Researcher: A tryptophan stands out at the binding site of our target, an HD/PDEase domain-containing protein from Eubacteriales. The starting design is a 64-residue minibinder with two helices.

The target sequence is: MKATAGNFRLANTLKAIDYAVEAHEGQTRKKSDIPYIYHPLNMACHALSMGIKEDVVIASILLHDVIEDCGKQISELPVCDEVKDIVMLLTRDSTDDKTRDSVMEEYYDAICTNPKAALVKCIDRCNNLTTMSWGLSRDRIYRMIMETEKYYPELLKTIKLTTEYNDAAWLLKYQIESMLDIYKRLM

The starting binder is: MTLREEIKEDARYKIAMLKFFINIDDIDDPELKEKAKKLHEHLDKYYEKYDEGLDLFEDILKER

A model of the two together, with the target as the first chain:
């Protein structure tokens, strides 16, 4: 099957791949030699394997960390405004205290206004939960678990109410909640 | 190693590390052990479908 057949060319995705590879060049995952670029690439494959083939979603996955982690500006991204809007929603303000409940609530509330952003964020969190033992302290693992438990039920609900994302929402919900339940009991 | 193989190997490594962290043999609580077994089985079946995602992504890369 071709991912770019017909009226839905992957124009944003093709540009996003090159940009993300360059932006993340030289970056590795914490406490490893694994190139950081594998994270957004794996997320893109995760989305595709769930039947998510939309140009805007895949491009947003590929670019979701370039502002936060690479010092890029939204205006620099070589993609349409819809992708830029999603990436902006996913980017935390560097001047905010990221540990404050009000900042976290605002952040997740904004993401819930956009089902594509909610989808990208859930895929990101699912993959982060899979790998969180690789370099995070026990305290940071605990905080990630608590944050996920508090805010991701509403993100998953937002995705589930979107017809084309319903199957992915059920899969992500199982993966996320299963990992959370087990981690909470083991820790 | 090709990019496809690198992405696939990274995904396999992620699943392996999760299974090492959630180690079924180290779980004494029978209810929790069953949940961990089901999660392991789910990840194995889901990872088998990962080849479809890799094929689609490889097709995207060829269009660059």
């Amino acid at each position: 099957m071709k991912a770019t057949a017909g009226n839905f060319r992957l124009a944003n995705t093709l540009k996003a791949i090159d940009y993300a590879v360059e932006a993340h060049e030289g970056q590795t995952r914490k406490k490893s030699d694994i190139p950081y670029i594998y994270h957004p690439l794996n997320m893109a494959c995760h989305a595709l394997s769930m039947g998510i083939k939309e140009d805007v979603v895949i491009a947003s996955i590929l670019l979701h960390d370039v502002i936060e982690d690479c010092g890029k500006q939204i205006s620099e991204l070589p993609v349409c405004d819809e992708v830029k809007d999603i990436v902006m929603l996913l980017t935390r303000d560097s001047t905010d205290d990221k540990t404050r409940d009000s900042v976290m609530e605002e952040y997740y509330d904004a993401i819930c206004t956009n089902p594509k952003a909610a989808l990208v964020k859930c895929i990101d969190r699912c993959n982060n939960l899979t790998t969180m033992s690789w370099g995070l302290s026990r305290d940071r693992i605990y905080r990630m678990i608590m944050e996920t438990e508090k805010y991701y039920p509403e993100l998953l609900k937002t995705i589930k109410l979107t017809t084309e994302y319903n199957d992915a929402a059920w899969l992500l919900k199982y993966q996320i909640e299963s990992m959370l339940d087990i981690y909470k009991r083991l820790m | 190693m090709t990019l496809r193989e690198e992405i696939k190997e990274d995904a396999r490594y992620k699943i392996a590390m999760l299974k090492f962290f959630i180690n079924i043999d180290d779980i004494d609580d029978p209810e929790l052990k069953e949940k961990a077994k089901k999660l392991h089985e789910h990840l194995d079946k889901y990872y088998e479908k990962y080849d479809e995602g890799l094929d689609l992504f490889e097709d995207i890369l060829k269009e660059r």

Modeller: That tryptophan is target W134, which meets binder Y13 and M17 within a broad, mostly helical site. Every structure and binding outcome here is a computed prediction, not a measurement. Each step mutates the best design so far and is compared with it.

Researcher: Take K35E, in the binder's second helix. The lysine forms a salt bridge with target D181, rests on I182 and lies near the similarly charged R185. What happens?

Modeller: The modelled interface deteriorates sharply, leaving no reliable pose. Glutamate probably turns attraction to target D181 into repulsion, outweighing any benefit near R185.

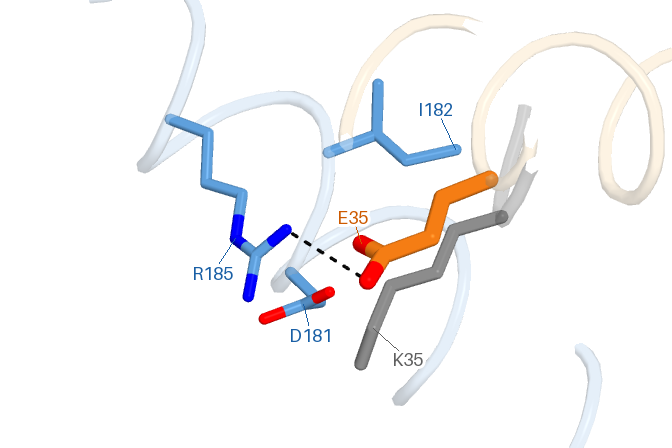
Binder K35E beside target D181, I182 and R185, with the old side chain gray, the new one orange and target residues blue. These views use one predicted model apiece and draw its polar contacts as dashes; the description keeps to bonds found in a majority of the models.

Researcher: In the first helix, binder I7 leans on target L41. What does I7Q do?

Modeller: It makes the modelled interface deteriorate, and the binder's placement becomes uncertain. A polar amide is presumably a poorer partner for leucine than a hydrocarbon side chain.

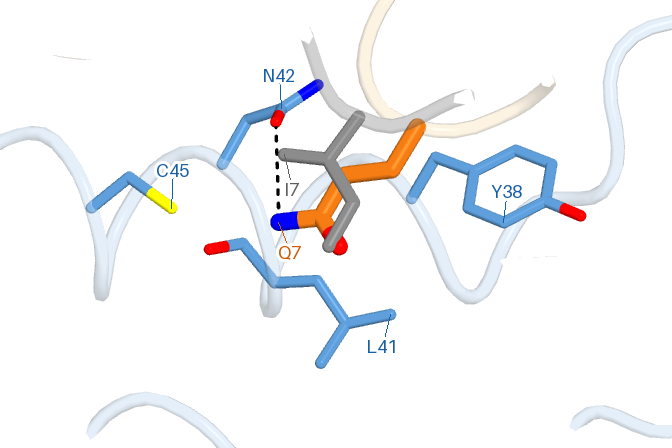
Binder I7Q with target Y38, L41, N42 and C45.

Researcher: And Y50M? This second-helix tyrosine hydrogen-bonds to target N42 and lies against C45.

Modeller: The modelled interface deteriorates badly, with no dependable new contacts to inspect. Methionine is hydrophobic but has neither the ring nor the hydroxyl, and either loss could matter.

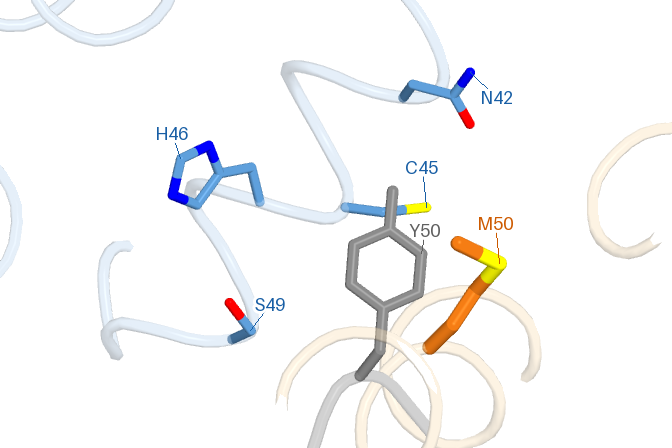
Binder Y50M near target N42, C45, H46 and S49.

Researcher: What if Y50I replaces that same tyrosine beside target N42 and C45?

Modeller: Again the modelled interface deteriorates greatly, and the pose is unresolved. Neither a flexible nor a branched side chain stands in for tyrosine, suggesting that hydrophobicity alone is insufficient here.

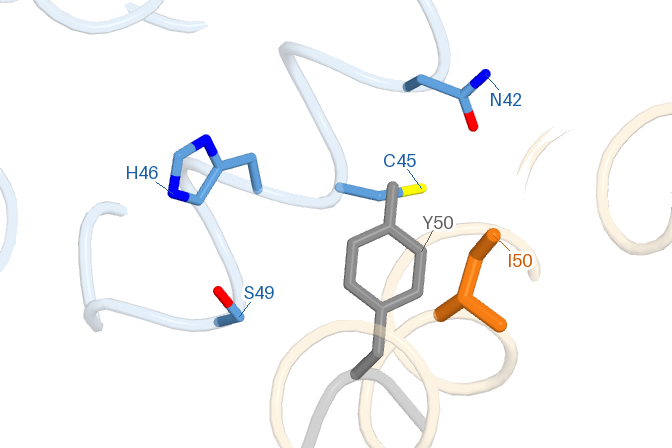
Binder Y50I near target N42, C45, H46 and S49.

Researcher: The next step is A36R+L56K+E63Q, all in the second helix. Binder L56 contacts target L48, while A36 and E63 only graze target I182 and L14, respectively.

Modeller: Together they make the modelled interface deteriorate severely. No trustworthy arrangement emerges. New positive charges beside hydrophobic target residues may be costly, but no single mutation can be blamed.

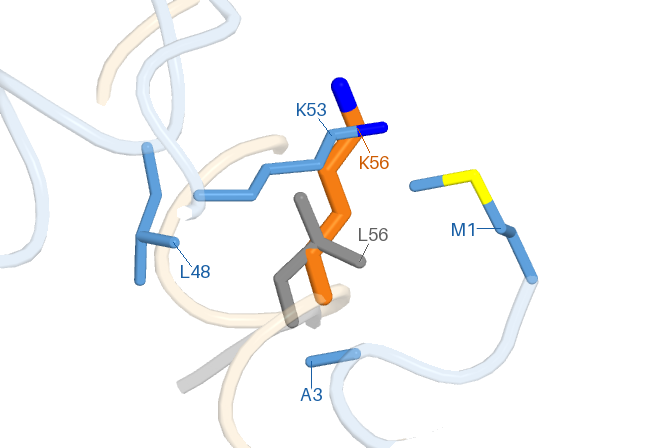
Binder L56K, overlaid on the earlier design's pose, with target M1, A3, L48 and K53.

Researcher: Binder F21, in the first helix, sits against target S133 and Y183. How does F21L fare?

Modeller: The modelled interface is essentially unchanged. Leucine reaches the same target residues, so an aromatic ring seems dispensable. With no clear gain, F21 stays.

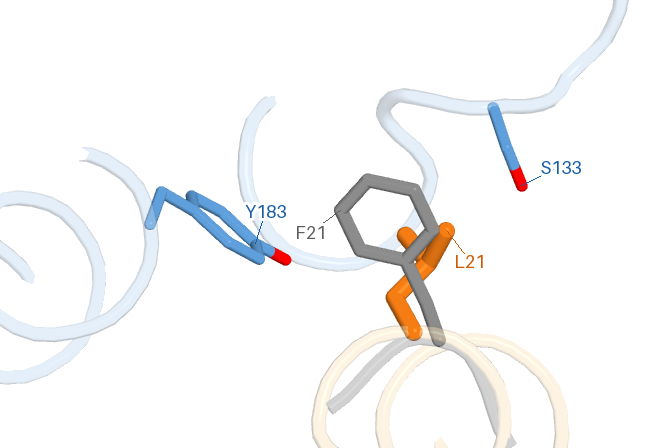
Binder F21L against target S133 and Y183.

Researcher: What about I7F+L32Q+A36D? Binder I7 meets target L41. In the second helix, L32 nestles against target I182, R185 and L186, and A36 brushes I182.

Modeller: The modelled interface deteriorates heavily, and the binder cannot be placed with confidence. Crowding at position 7 or added polarity beside target I182 could be responsible, but this step cannot separate them.

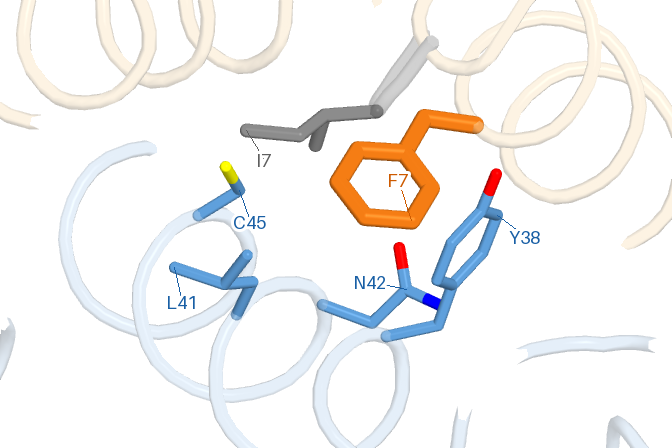
Binder I7F among target Y38, L41, N42 and C45.

Researcher: Binder G53, in the second helix, makes only glancing contact with target C45, L48 and S49. What comes of G53R?

Modeller: The modelled interface deteriorates. Arginine's contacts are uncertain, but a long, charged side chain may not fit where the helix passes so near the target.

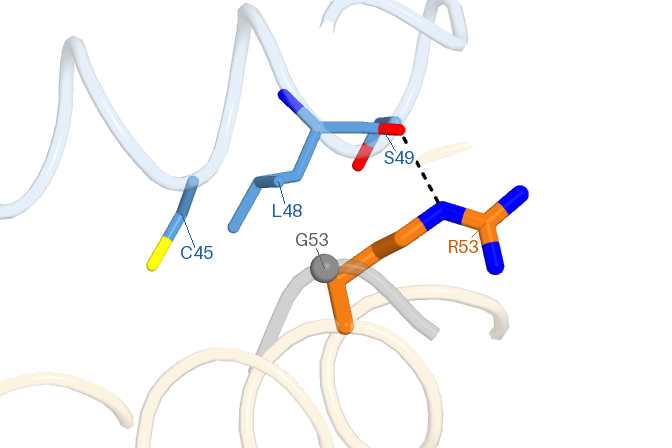
Binder G53R facing target C45, L48 and S49.

Researcher: In the binder's connecting loop, I22 touches target I182, Y183 and L186. How does I22E compare?

Modeller: Here the modelled interface deteriorates, without a well-defined pose. That target patch is largely hydrophobic and probably offers a carboxylate little in return for shedding water.

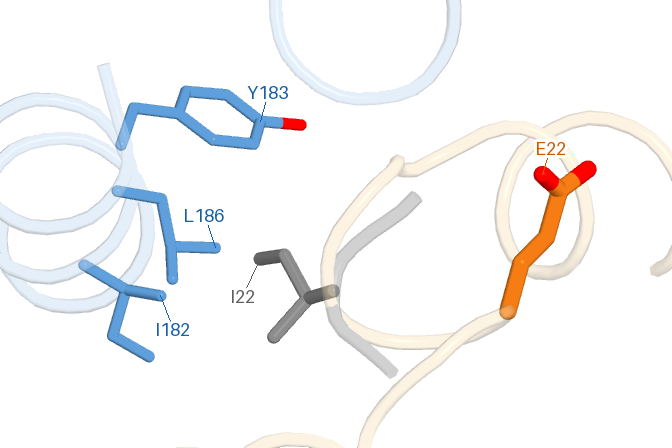
Binder I22E, overlaid on the earlier design's pose, with target I182, Y183 and L186.

Researcher: Consider L32D+L39V+L56M, along the second helix. Binder L32 contacts target I182, R185 and L186, L39 contacts target S178, M179 and I182, and L56 contacts target L48.

Modeller: The modelled interface deteriorates steeply, and no pose is convincing. Aspartate beside hydrophobic residues is a plausible cause, although valine's shorter reach or methionine's different shape could contribute.

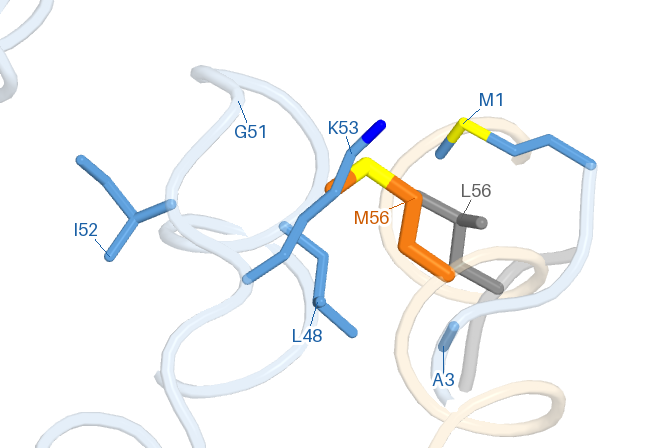
Binder L56M, overlaid on the earlier design's pose, with nearby target residues including L48, I52 and K53.

Researcher: And I7R+Y13P+I60V? In the first helix, I7 meets target L41 and Y13 meets target W134. In the second, I60 lies on target L10 and L14.

Modeller: With these mutations the modelled interface deteriorates, and the new contacts cannot be trusted. Proline may disrupt the helix, arginine may suit its hydrophobic neighbour poorly, and valine may pack less fully. Their separate effects are unknown.

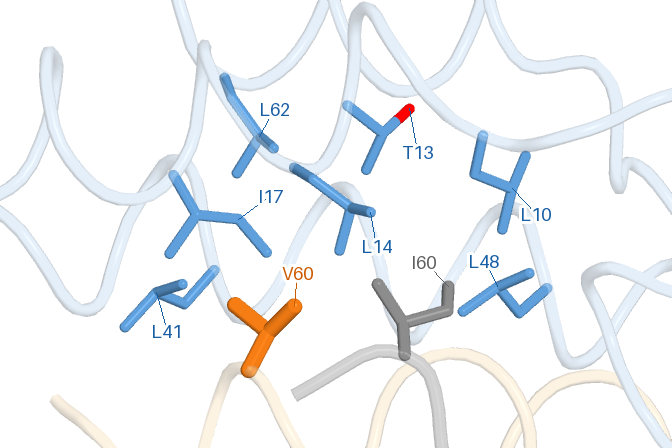
Binder I60V, overlaid on the earlier design's pose, with target residues including L10, L14 and I17.

Researcher: Still on the starting design, what does I22A do to the loop contact with target I182, Y183 and L186?

Modeller: The modelled interface improves, and I22A is carried forward. Alanine only skims target I182 and L186, but binder L18 gains contact with target Y183, and binder F21 with target L186. A small, uncharged residue may let its neighbours settle closer without the penalty glutamate seems to pay.

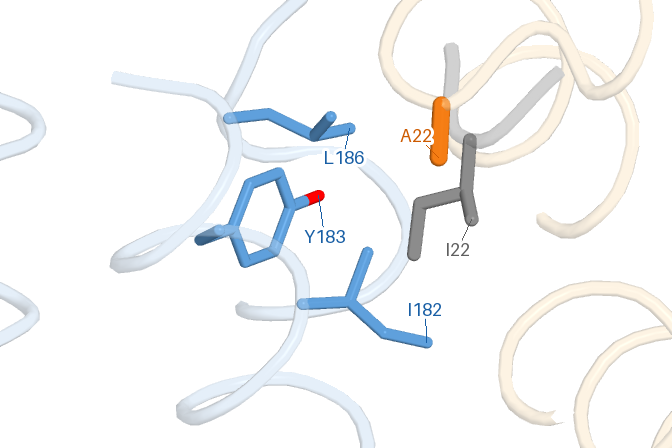
Binder I22A beside target I182, Y183 and L186.

Researcher: On that background comes H42Q, in the second helix. The histidine rests against target Y174 and Q175 and hydrogen-bonds to the latter.

Modeller: The modelled interface deteriorates, so the mutation is dropped at this step. Glutamine keeps target Y174 but loses Q175. Binder K35 also loses contact with target I182, and binder Y46 its packing against target S49 and L171, suggesting a loosening along this helix.

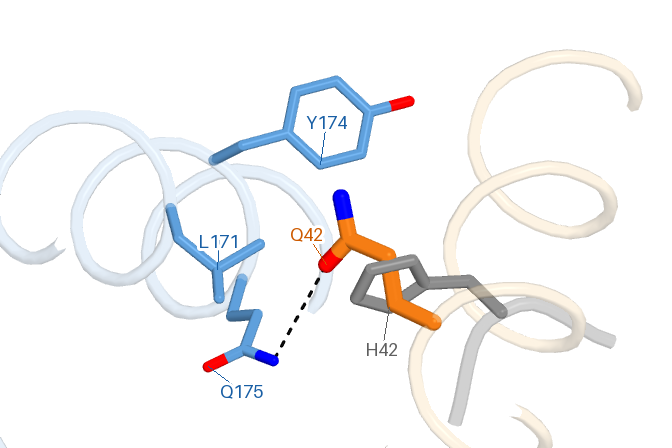
Binder H42Q with target L171, Y174 and Q175.

Researcher: In the best design so far, binder I7 touches target L41 and N42. What about I7V?

Modeller: This improves the modelled interface, and I7V joins I22A. Valine sits against target Y38 and L41. Elsewhere, binder K49 gains target S49, while binder F57 loses target L48. Unlike glutamine, valine stays hydrophobic, and its compactness may let the helix seat better.

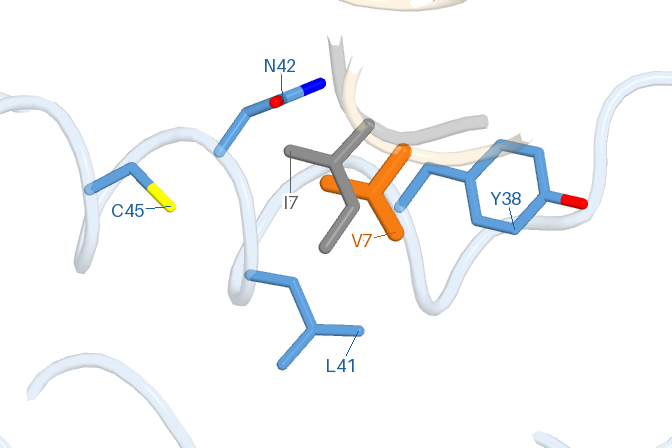
Binder I7V among target Y38, L41, N42 and C45.

Researcher: Next is Y13D+K14D+H42Q. In the first helix, Y13 now lies on target I34, while K14 hydrogen-bonds to target N127, touches T131 and sits near the positive R29. Binder H42 still engages target Y174 and Q175.

Modeller: The modelled interface deteriorates drastically. Binder D13 hardly reaches target W134, D14 hydrogen-bonds to it and touches target T131, and Q42 bonds to target Q175. Some packing appears elsewhere, but binder L18, I27 and E31 lose target Y183, L186 and R185, respectively. The mutations may jointly shift the binder, so removing a like-charge pairing guarantees nothing.

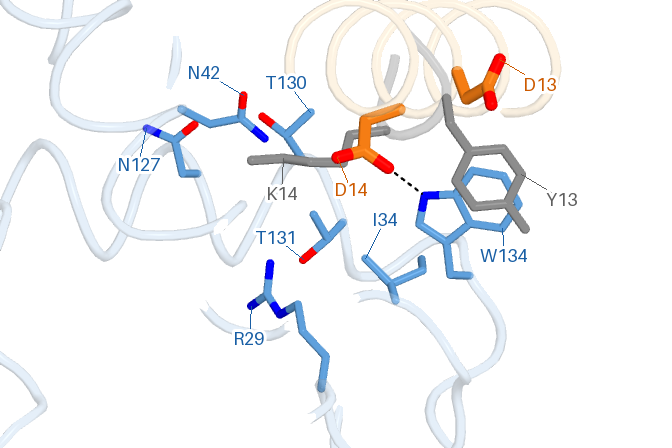
Binder K14D and Y13D with target residues including R29, I34, N127, T131 and W134.

Researcher: How about V7W+A11P+Y13R, all in the first helix? V7 contacts target Y38 and L41, A11 just brushes target N42, and Y13 contacts target I34.

Modeller: The modelled interface deteriorates by a wide margin, leaving the pose in doubt. A mid-helix proline and a bulky tryptophan are both plausible causes, and the arginine cannot be cleared either.

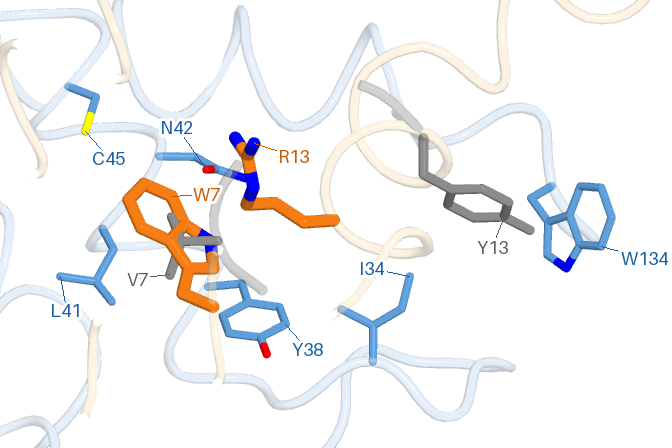
Binder V7W and Y13R with target residues including I34, Y38, L41 and W134.

Researcher: Binder I27, in the loop, rests on target L186. What is the effect of I27V?

Modeller: The modelled interface deteriorates sharply. Valine scarcely reaches target L186, so side-chain length probably matters here, though that weakened contact does not fully explain so large a change.

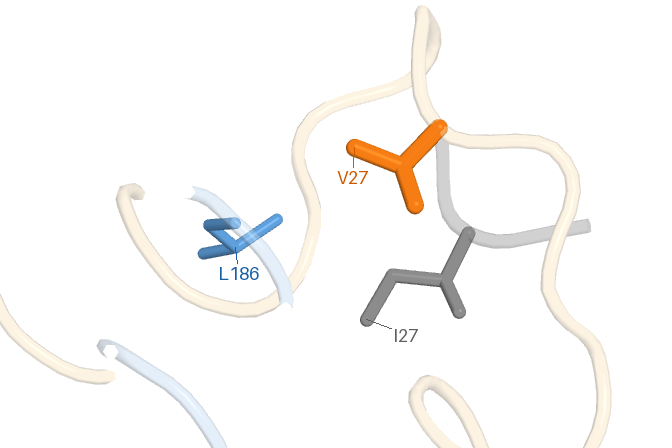
Binder I27V next to target L186.

Researcher: And F20H+H42Q+Y46N? F20, in the first helix, has no consistent target partner. In the second, H42 touches target Y174 and bonds to Q175, while Y46 lies against target S49, M50 and L171.

Modeller: The modelled interface improves, and all three mutations are kept. Binder N46 hydrogen-bonds to target H46, S49 and Q175. Binder Q42 also bonds to target Q175 and touches L171 and Y174, while H20 still lacks a regular partner. Binder L3 gains target Y38, and F21 and A22 gain target I182. Binder L18 loses target Y183, and both E31's salt bridge and K35's like-charge encounter with target R185 disappear.

The two amides may form a cooperative polar network. Since H42Q alone is unfavourable on an earlier background, context seems important, but no mutation here can take sole credit.

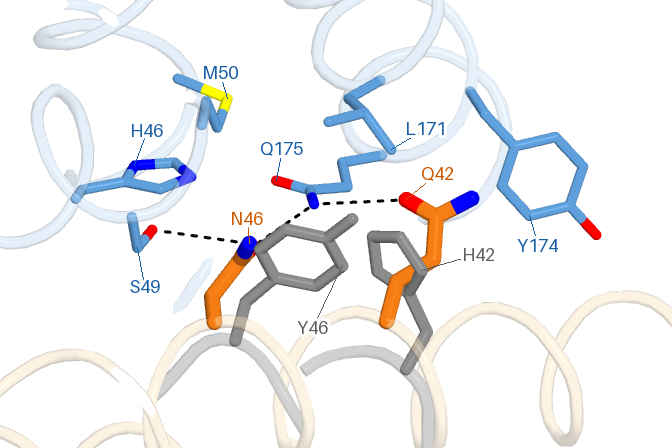
Binder Y46N and H42Q with target H46, S49, M50, L171, Y174 and Q175.

Researcher: Which design is best overall?

Modeller: The one carrying I7V+F20H+I22A+H42Q+Y46N. Its modelled interface improves greatly on the starting one and is predicted with confidence.

Its sequence is: MTLREEVKEDARYKIAMLKHFANIDDIDDPELKEKAKKLHEQLDKNYEKYDEGLDLFEDILKER

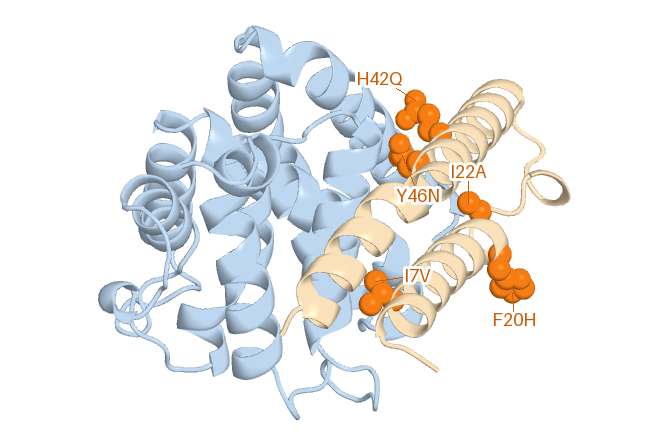
The whole final complex, with the target pale blue, the binder pale orange and side chains that differ from the start as orange spheres.

Researcher: What does this target want from a binder?

Modeller: The predictions favour hydrophobic contacts of carefully matched size on both sides of a polar centre. Around target I182 and L186, that means small alanine at binder position 22, the full reach of isoleucine at 27, and phenylalanine or leucine at 21. Against target Y38 and L41, it means compact valine at 7. Binder M17 covers target W134, and L18, L32, L39, F57 and I60 add packing, though none of these is tested alone.

Among polar contacts, the predictions favour lysine at binder position 35, opposite target D181, and amides at 42 and 46 around target Q175, a pairing seen only alongside F20H. They also favour tyrosine at 50, which ends up against target C45, H46 and S49.

They disfavour glutamate at binder positions 22 or 35, glutamine at 7, arginine at 53, and methionine or isoleucine at 50. Helix prolines and polar replacements for L32 also look risky, although that evidence comes only from combined mutations.